The target, a response regulator transcription factor from Pedobacter (or possibly one domain of it), has the sequence: MSEEYSTASRQPITIGYAEDDYVQLKAIVEILEENGFVVAFAVRDGAQLLRVAEQSPKQPDIYITDLKMPGLDGIHAASKIISRWPESKVMILTGETEKCYVDAAKHAGAVAYLNKPVSDKKLNLAIREVYETGKTSIGLINV

The starting binder is a nanobody with the sequence: EVQLVESGGGVVQPGGSLRLSCVASRINVKDDFMAWYRQTPGNQRDWLATILFDDYTDYADSVKGRFTVSRDNAKNTVYLQMNSLRPEDTALYYCRDVMRSYWGQGTLVTVSS

Backbone model:
């Protein structure tokens, strides 16, 4: 039995994910994996996101984080990630839509701000646009 | 428990100035996403100004250029300097710890001749 093992033409996009709601965390991880993304780690708060990122030998291509999390919030986490790893791409995925949150996230260096609920299609497209161009037309941060 | 206590409100003439203070306890304002809001009777609270942990500030269009948010970390206090006040600035002014959703009780500002 012989199968083609060629994946050399494209490396999968790797994602670090933080979400304090366990049910949503599992659901989003499943969606990401079904769309061909590799979830390098999935954690439940911003401090753990940073600890796992610092312990990882290679940074994920994209971070996705909730805004409001216990301990360290997503805006702090984004700021610290980008300060430590300036080439990192950080996307916010949250139910908060007030302008001050969006502006704070943009200031922290987030390249995307997606409202919950987000469709599988929109999440997939936003991730691929961010990976390819560093920005996306999807969500509330449009450049 | 976290407390935010606003002060400095009062009555002022149009074109005048006031400085509001928000003293925090049990949190450090230097580490938090702090904001000022105001509310008129029968309306929702309107966002006015934000100050982040790295001293980045942002303002609503209605107050940009007239209001300035700042903080003094040694006093654990956030300020709102309000200049060129107008009658429509009359409101109850609130300090907020945005990420924890704590609100102060507010301080009243009345702009009238």
């Amino acid at each position: 039995m012989s199968e083609e093992y060629s994946t050399a033409s494209r490396q999968p996009i790797t994602i670090g994910y933080a979400e304090d709601d366990y049910v949503q965390l599992k659901a989003i991880v499943e969606i990401l994996e079904e769309n061909g993304f590799v979830v390098a780690f999935a954690v439940r708060d911003g401090a753990q996101l940073l600890r796992v990122a610092e312990q990882s030998p290679k940074q994920p291509d994209i971070y996705i984080t909730d805004l409001k999390m216990p301990g360290l919030d997503g805006i702090h986490a984004a700021s610290k990630i980008i300060s430590r790893w300036p080439e990192s791409k950080v996307m916010i995925l949250t139910g908060e839509t007030e302008k001050c949150y969006v502006d704070a996230a943009k200031h922290a260096g987030a390249v995307a701000y997606l409202n919950k609920p987000v469709s599988d299609k929109k999440l997939n497209l936003a991730i691929r646009e961010v990976y390819e161009t560093g920005k996306t037309s999807i969500g509330l941060i449009n450049v | 428990e976290v407390q935010l206590v606003e002060s400095g409100g009062g009555v002022v003439q149009p074109g005048g100035s006031l400085r509001l203070s928000c003293v925090a306890s049990r949190i450090n304002v230097k580490d938090d996403f702090m904001a000022w809001y105001r509310q008129t009777p029968g309306n929702q609270r309107d966002w006015l100004a934000t100050i982040l942990f790295d001293d980045y500030t942002d303002y609503a269009d209605s107050v940009k250029g007239r209001f300035t948010v700042s903080r003094d970390n040694a006093k654990n206090t956030v300020y709102l300097q309000m200049n060129s006040l107008r009658p429509e600035d009359t409101a109850l002014y609130y300090c907020r710890d945005v990420m924890r959703s704590y609100w102060g009780q507010g301080t009243l500002v009345t702009v009238s001749s």

The site comprises the target's helical residues Ile75, His76, Ser79, Cys100, Tyr101, Asp103, Ala104, His107 and Ala108, and its loop residues Leu67, Lys68, Asp73 and Glu98. Numbering is sequential along each chain and follows no antibody scheme. All structures and effects described here come from computation, not experiment. Each step alters the best design so far, and only improvements are carried forward.

The first step, F53W, replaces a CDR2 phenylalanine resting against the target's Ile75, His76 and Ser79. With F53W, the binder is predicted to grip the target far better, and the replacement is kept. Tryptophan retains the Ile75 and His76 contacts, while binder Val98 gains a backbone hydrogen bond to target Tyr101. The broader ring may cover this partly hydrophobic patch more fully.

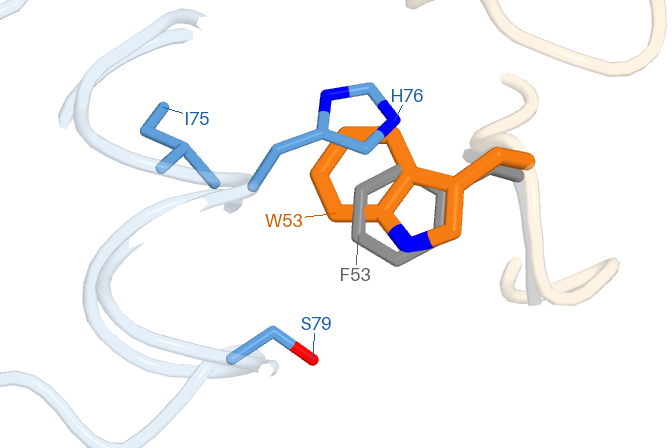
F53W, with the old side chain in gray, the new one in orange, and target Ile75, His76 and Ser79 in blue. Only one of the repeated predictions is pictured each time, with dashes for its possible hydrogen bonds; the text follows the consensus of the predictions, so the two can differ.

S101D replaces a CDR3 serine that hydrogen-bonds to target Lys68. Versus the best design so far, the variant is predicted to bind about equally well, so serine stays. Aspartate scarcely reaches the lysine, and any charge attraction may merely offset the lost bond.

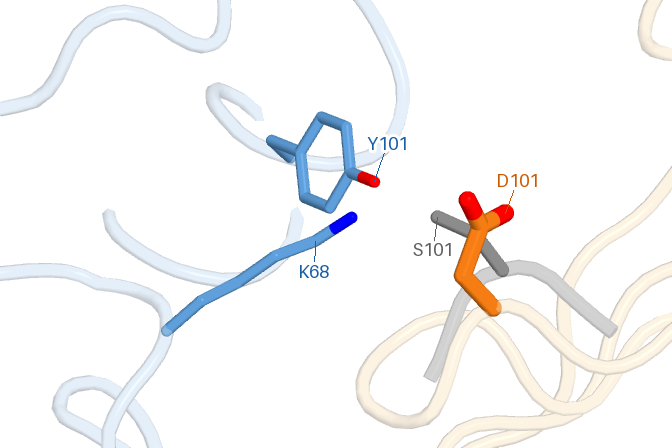
S101D beside target Lys68 and Tyr101.

The next step combines F33M in CDR1 with T50L and Y56A in CDR2. Phe33 contacts target Ile75, Cys100, Tyr101 and Ala104, while Thr50 grazes Cys100 and Tyr56 lies against His107. One would expect this variant to bind far more weakly than the best design so far. Leu50 meets target Cys100 and Ala56 still touches His107, but Met33 keeps only Ile75. Losing the ring at position 33 may contribute, although no replacement is isolated.

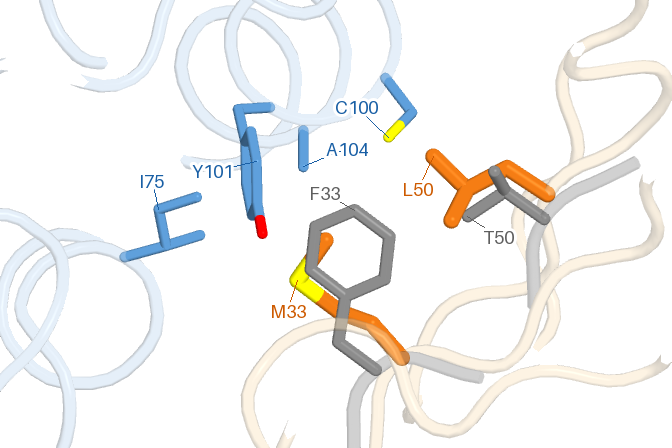
F33M and T50L with target Ile75, Cys100, Tyr101 and Ala104.

M99L changes a CDR3 methionine lying across target Leu67, Asp73, Ile75 and Tyr101. Judged against the best design so far, the variant's modelled hold is looser. Leucine reaches only Asp73 and Tyr101, suggesting that the shorter, branched chain gives up hydrophobic contact that nothing here replaces.

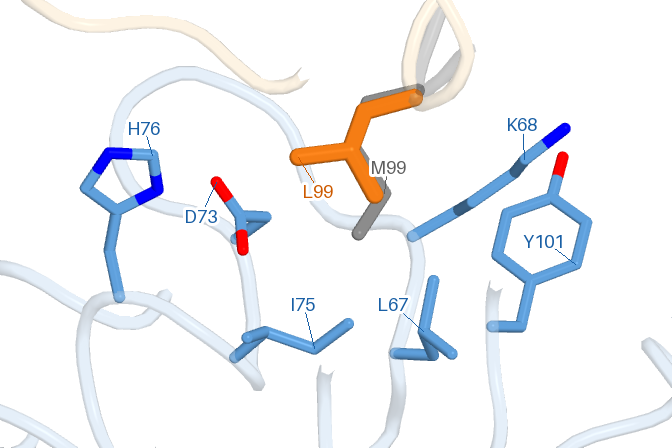
M99L among target Leu67, Asp73, Ile75 and Tyr101.

L52H replaces a CDR2 leucine touching target Ala104. With it in place, predicted binding falls sharply. Histidine contacts both Ala104 and His107, but binder Phe33 loses target Cys100 and Tyr101, and binder Met99 loses target Ile75. A polar ring may fit poorly here and unsettle the surrounding packing.

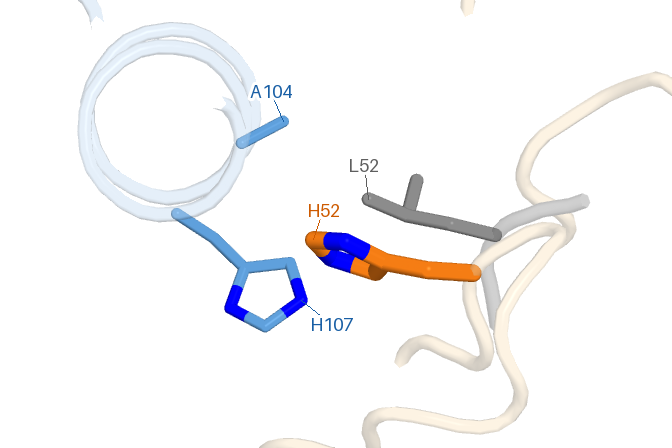
L52H facing target Ala104 and His107.

L52G removes the same side chain from beside target Ala104. With glycine, the binder is predicted to grip far worse. Position 52 loses steady contact, and binder Phe33 leaves target Ile75, Cys100 and Tyr101, joining binder Trp53 in new contacts with His107. Both replacements suggest that leucine acts as a nonpolar spacer that seats its neighbours.

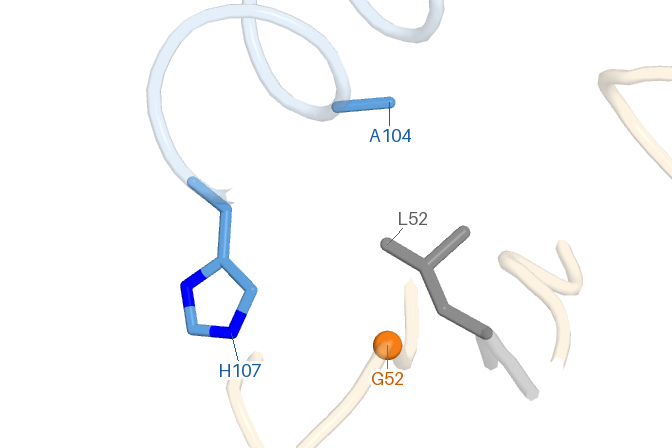
L52G facing target Ala104 and His107.

R96K changes a CDR3 arginine that forms a salt bridge with target Glu98 and lies near the like-charged Lys68. Versus the best design so far, the variant is computed to bind about equally well, and arginine stays. Lysine only brushes target Tyr101, and the backbone hydrogen bonds of binder Asp31 and Val98 disappear, while binder Met99 gains contact with Lys68. Reduced repulsion may balance the losses, or those bonds may contribute little.

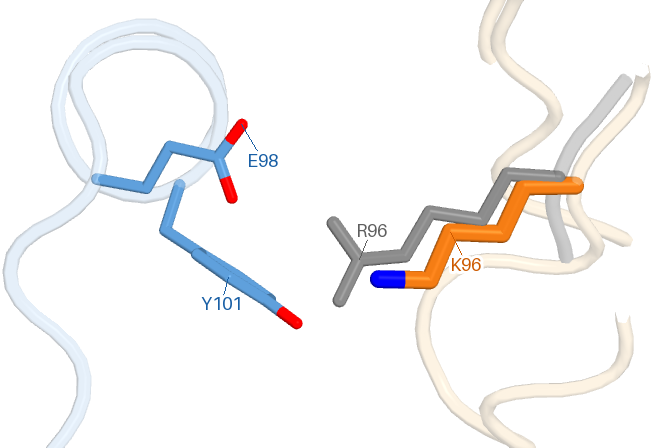
R96K near target Glu98 and Tyr101.

D58H replaces a CDR2 aspartate close to another negative charge, target Asp103. One would expect the variant to bind more weakly than the best design so far. Histidine hydrogen-bonds to target Lys99 and Asp103, but binder Asp31 loses its bond to His76 and binder Phe33 leaves Ile75. The local gain apparently costs fit elsewhere.

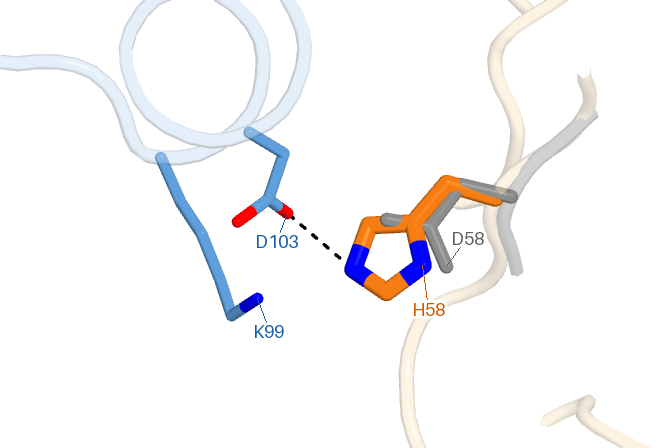
D58H with target Lys99 and Asp103.

W53H, Y56I and S101D come together, altering residues that meet target Ile75 and His76, His107, and Lys68, respectively. Judged against the best design so far, the predicted hold is far looser. No reliable binding geometry emerges, so contacts cannot explain the result. Since S101D alone changes little, suspicion falls on the two CDR2 replacements.

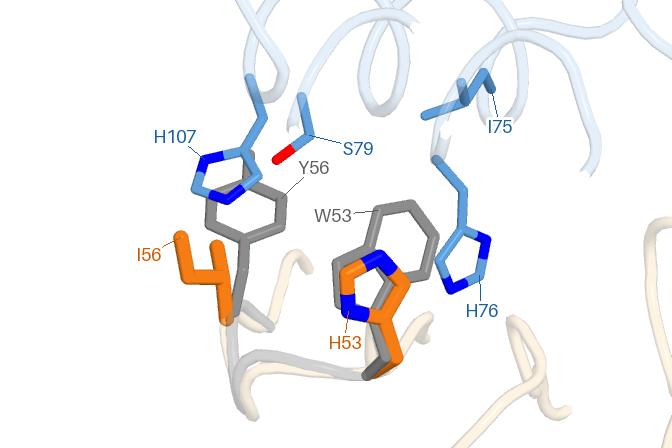
W53H and Y56I laid onto the earlier design's pose, with target Ile75, His76, Ser79 and His107.

V98H replaces a CDR3 valine that touches target Tyr101 and shares a backbone hydrogen bond with it. With histidine in place, computed binding falls. The new residue still contacts and hydrogen-bonds to Tyr101, and adds a backbone bond to target Lys68. These contacts do not explain the decline, though partly burying a polar ring may be costly.

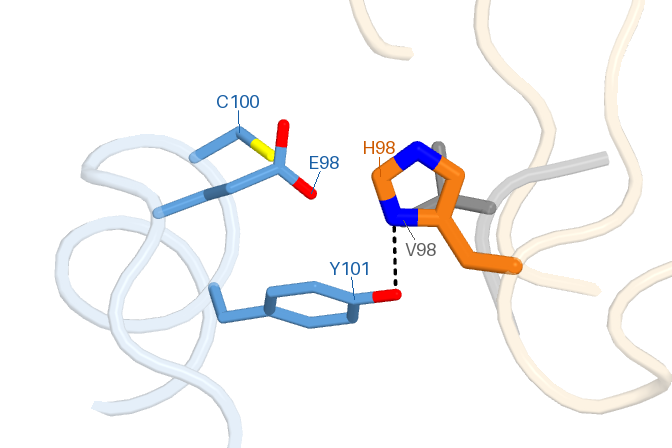
V98H beside target Glu98, Cys100 and Tyr101.

Another step joins D58Y, R96K and M99I. Asp58 neighbours target Asp103, Arg96 pairs with target Glu98, and Met99 spans target Leu67, Asp73, Ile75 and Tyr101. With all three replacements, the binder is predicted to grip far worse. Tyr58 gains target Cys100, Asp103 and Ala104, but Ile99 keeps only Asp73, the salt bridge goes, and binder Phe33 loses Cys100 and Tyr101. The losses probably outweigh the gains, with no single cause established.

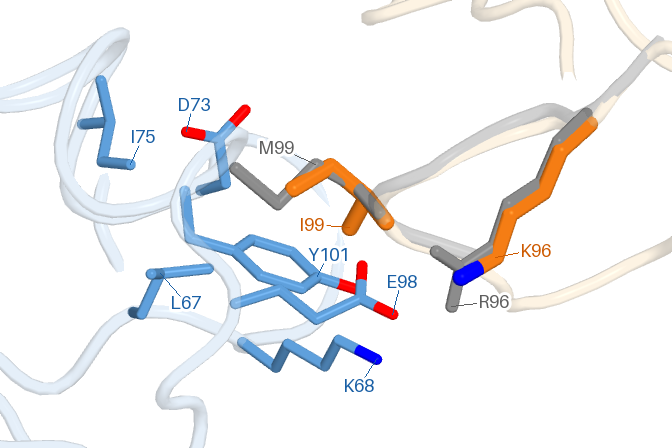
M99I and R96K with target Leu67, Lys68, Asp73, Ile75, Glu98 and Tyr101.

T50V, Y56H and R96M alter residues that respectively graze target Cys100, rest on His107 and pair with Glu98. Versus the best design so far, this variant is predicted to bind far worse. The first two contacts persist, but Met96 finds no stable partner and binder Phe33 again loses Cys100 and Tyr101. Because R96K tolerates losing the salt bridge, that loss alone seems an insufficient explanation.

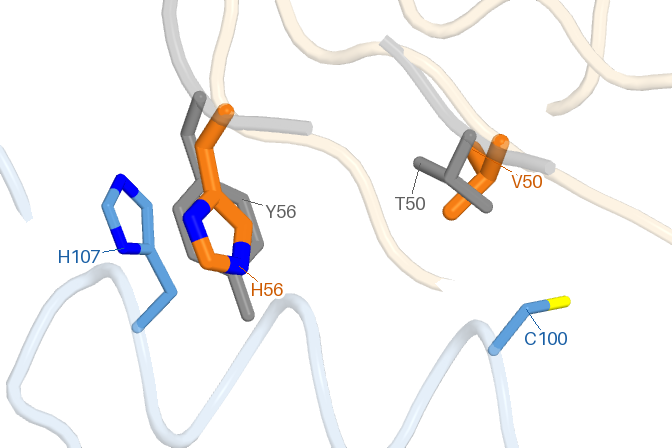
Y56H and T50V with target Cys100 and His107.

D54N changes a CDR2 aspartate hydrogen-bonded to target His107. One would expect the variant to bind far more weakly than the best design so far. Asparagine, though similar in size, hardly contacts the histidine, which suggests that the bond depends on the charged carboxylate, a stronger acceptor than an amide.

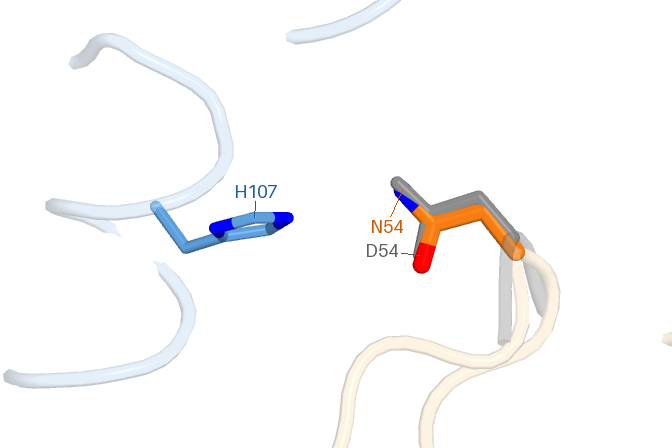
D54N beside target His107.

D31Y replaces a CDR1 aspartate that has a backbone hydrogen bond with target His76. Judged against the best design so far, the modelled hold is much looser. Tyrosine only skims His76, and the bond is lost. R96K loses it too without penalty, so the cause may instead involve charge or the loop's tolerance of bulk.

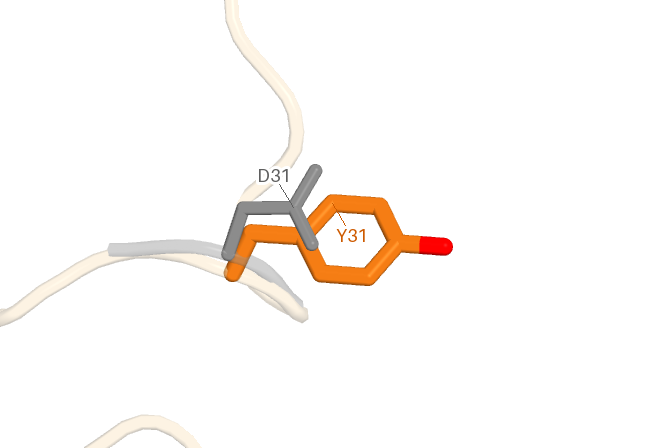
D31Y, with no target residue close enough to be drawn.

D58L returns to the aspartate near target Asp103. With leucine in place, predicted binding falls steeply. Leucine lies against Asp103 and Ala104, but binder Phe33 leaves target Cys100, and binder Tyr37 loses its packing against target Glu98. As with histidine and tyrosine, new contact here accompanies losses elsewhere, perhaps because a larger residue shifts the binder.

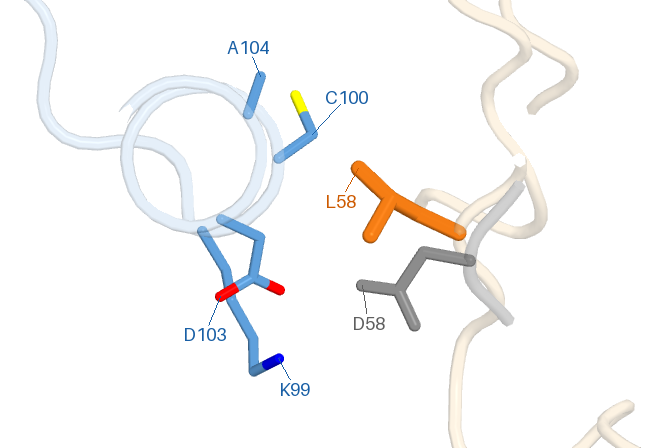
D58L among target Lys99, Cys100, Asp103 and Ala104.

F33L, V98L and M99L change three residues that all touch target Tyr101. Phe33 also meets target Ile75, Cys100 and Ala104, and Met99 meets target Leu67, Asp73 and Ile75. With the three leucines, the binder is predicted to grip better, and they are kept. Leu98 lies against target Cys100 and Tyr101 and makes backbone hydrogen bonds with Lys68 and Tyr101, while binder Trp53 regains target Ser79. Leu33 makes only glancing contacts, and Leu99 keeps only Asp73. Since M99L alone is unfavourable, the gain presumably depends on one or both of its companions, with Leu98 perhaps taking over surface that Phe33 vacates.

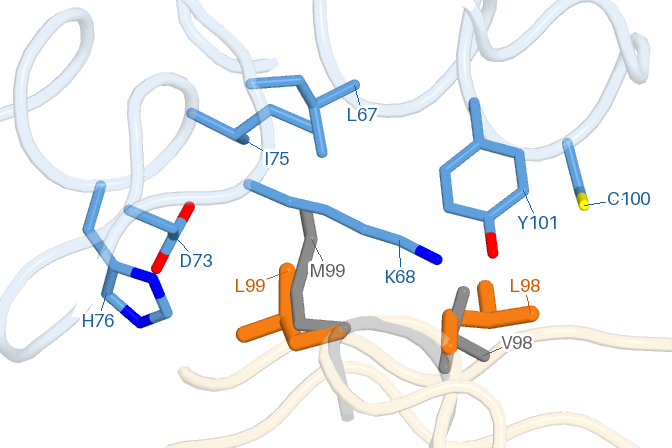
M99L and V98L with target Leu67, Lys68, Asp73, Ile75, Cys100 and Tyr101.

The best design overall carries F33L, F53W, V98L and M99L and is predicted to bind far better than the starting nanobody, through a confidently modelled interface. Its sequence is: EVQLVESGGGVVQPGGSLRLSCVASRINVKDDLMAWYRQTPGNQRDWLATILWDDYTDYADSVKGRFTVSRDNAKNTVYLQMNSLRPEDTALYYCRDLLRSYWGQGTLVTVSS

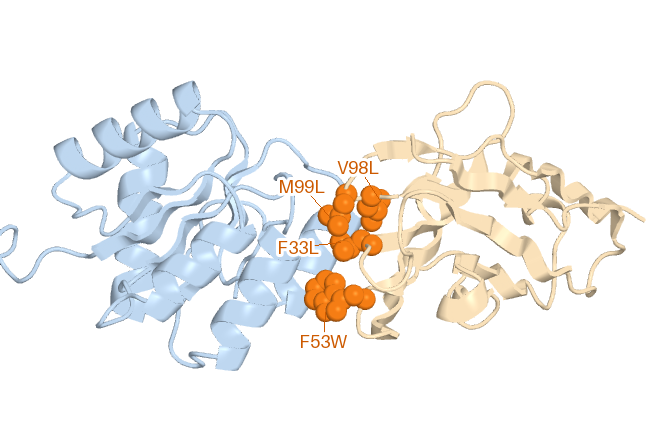
The final complex, with the target in pale blue, the binder in pale orange, and side chains that differ from the start as orange spheres.

Against this target, the predictions favour a CDR2 with tryptophan at 53 over target Ile75, His76 and Ser79, leucine at 52 against Ala104, and aspartate at 54 bonded to His107. They favour leucines at binder positions 33, 98 and 99 as a set, with Leu98 covering target Cys100 and Tyr101. Binder Tyr56 against target His107 and the framework's Tyr37 and Trp47 against target Glu98 and Cys100 also belong to the interface, though none is tested alone. Binder positions 96 and 101 tolerate lysine and aspartate, respectively.

The predictions disfavour histidine or glycine at 52, asparagine at 54, tyrosine at 31, histidine at 98, leucine at 99 on its own, and bulkier residues at 58, even though these remove an apparent charge clash. An added local contact is not enough to improve predicted binding, and its value appears to depend on how the rest of the interface settles around it.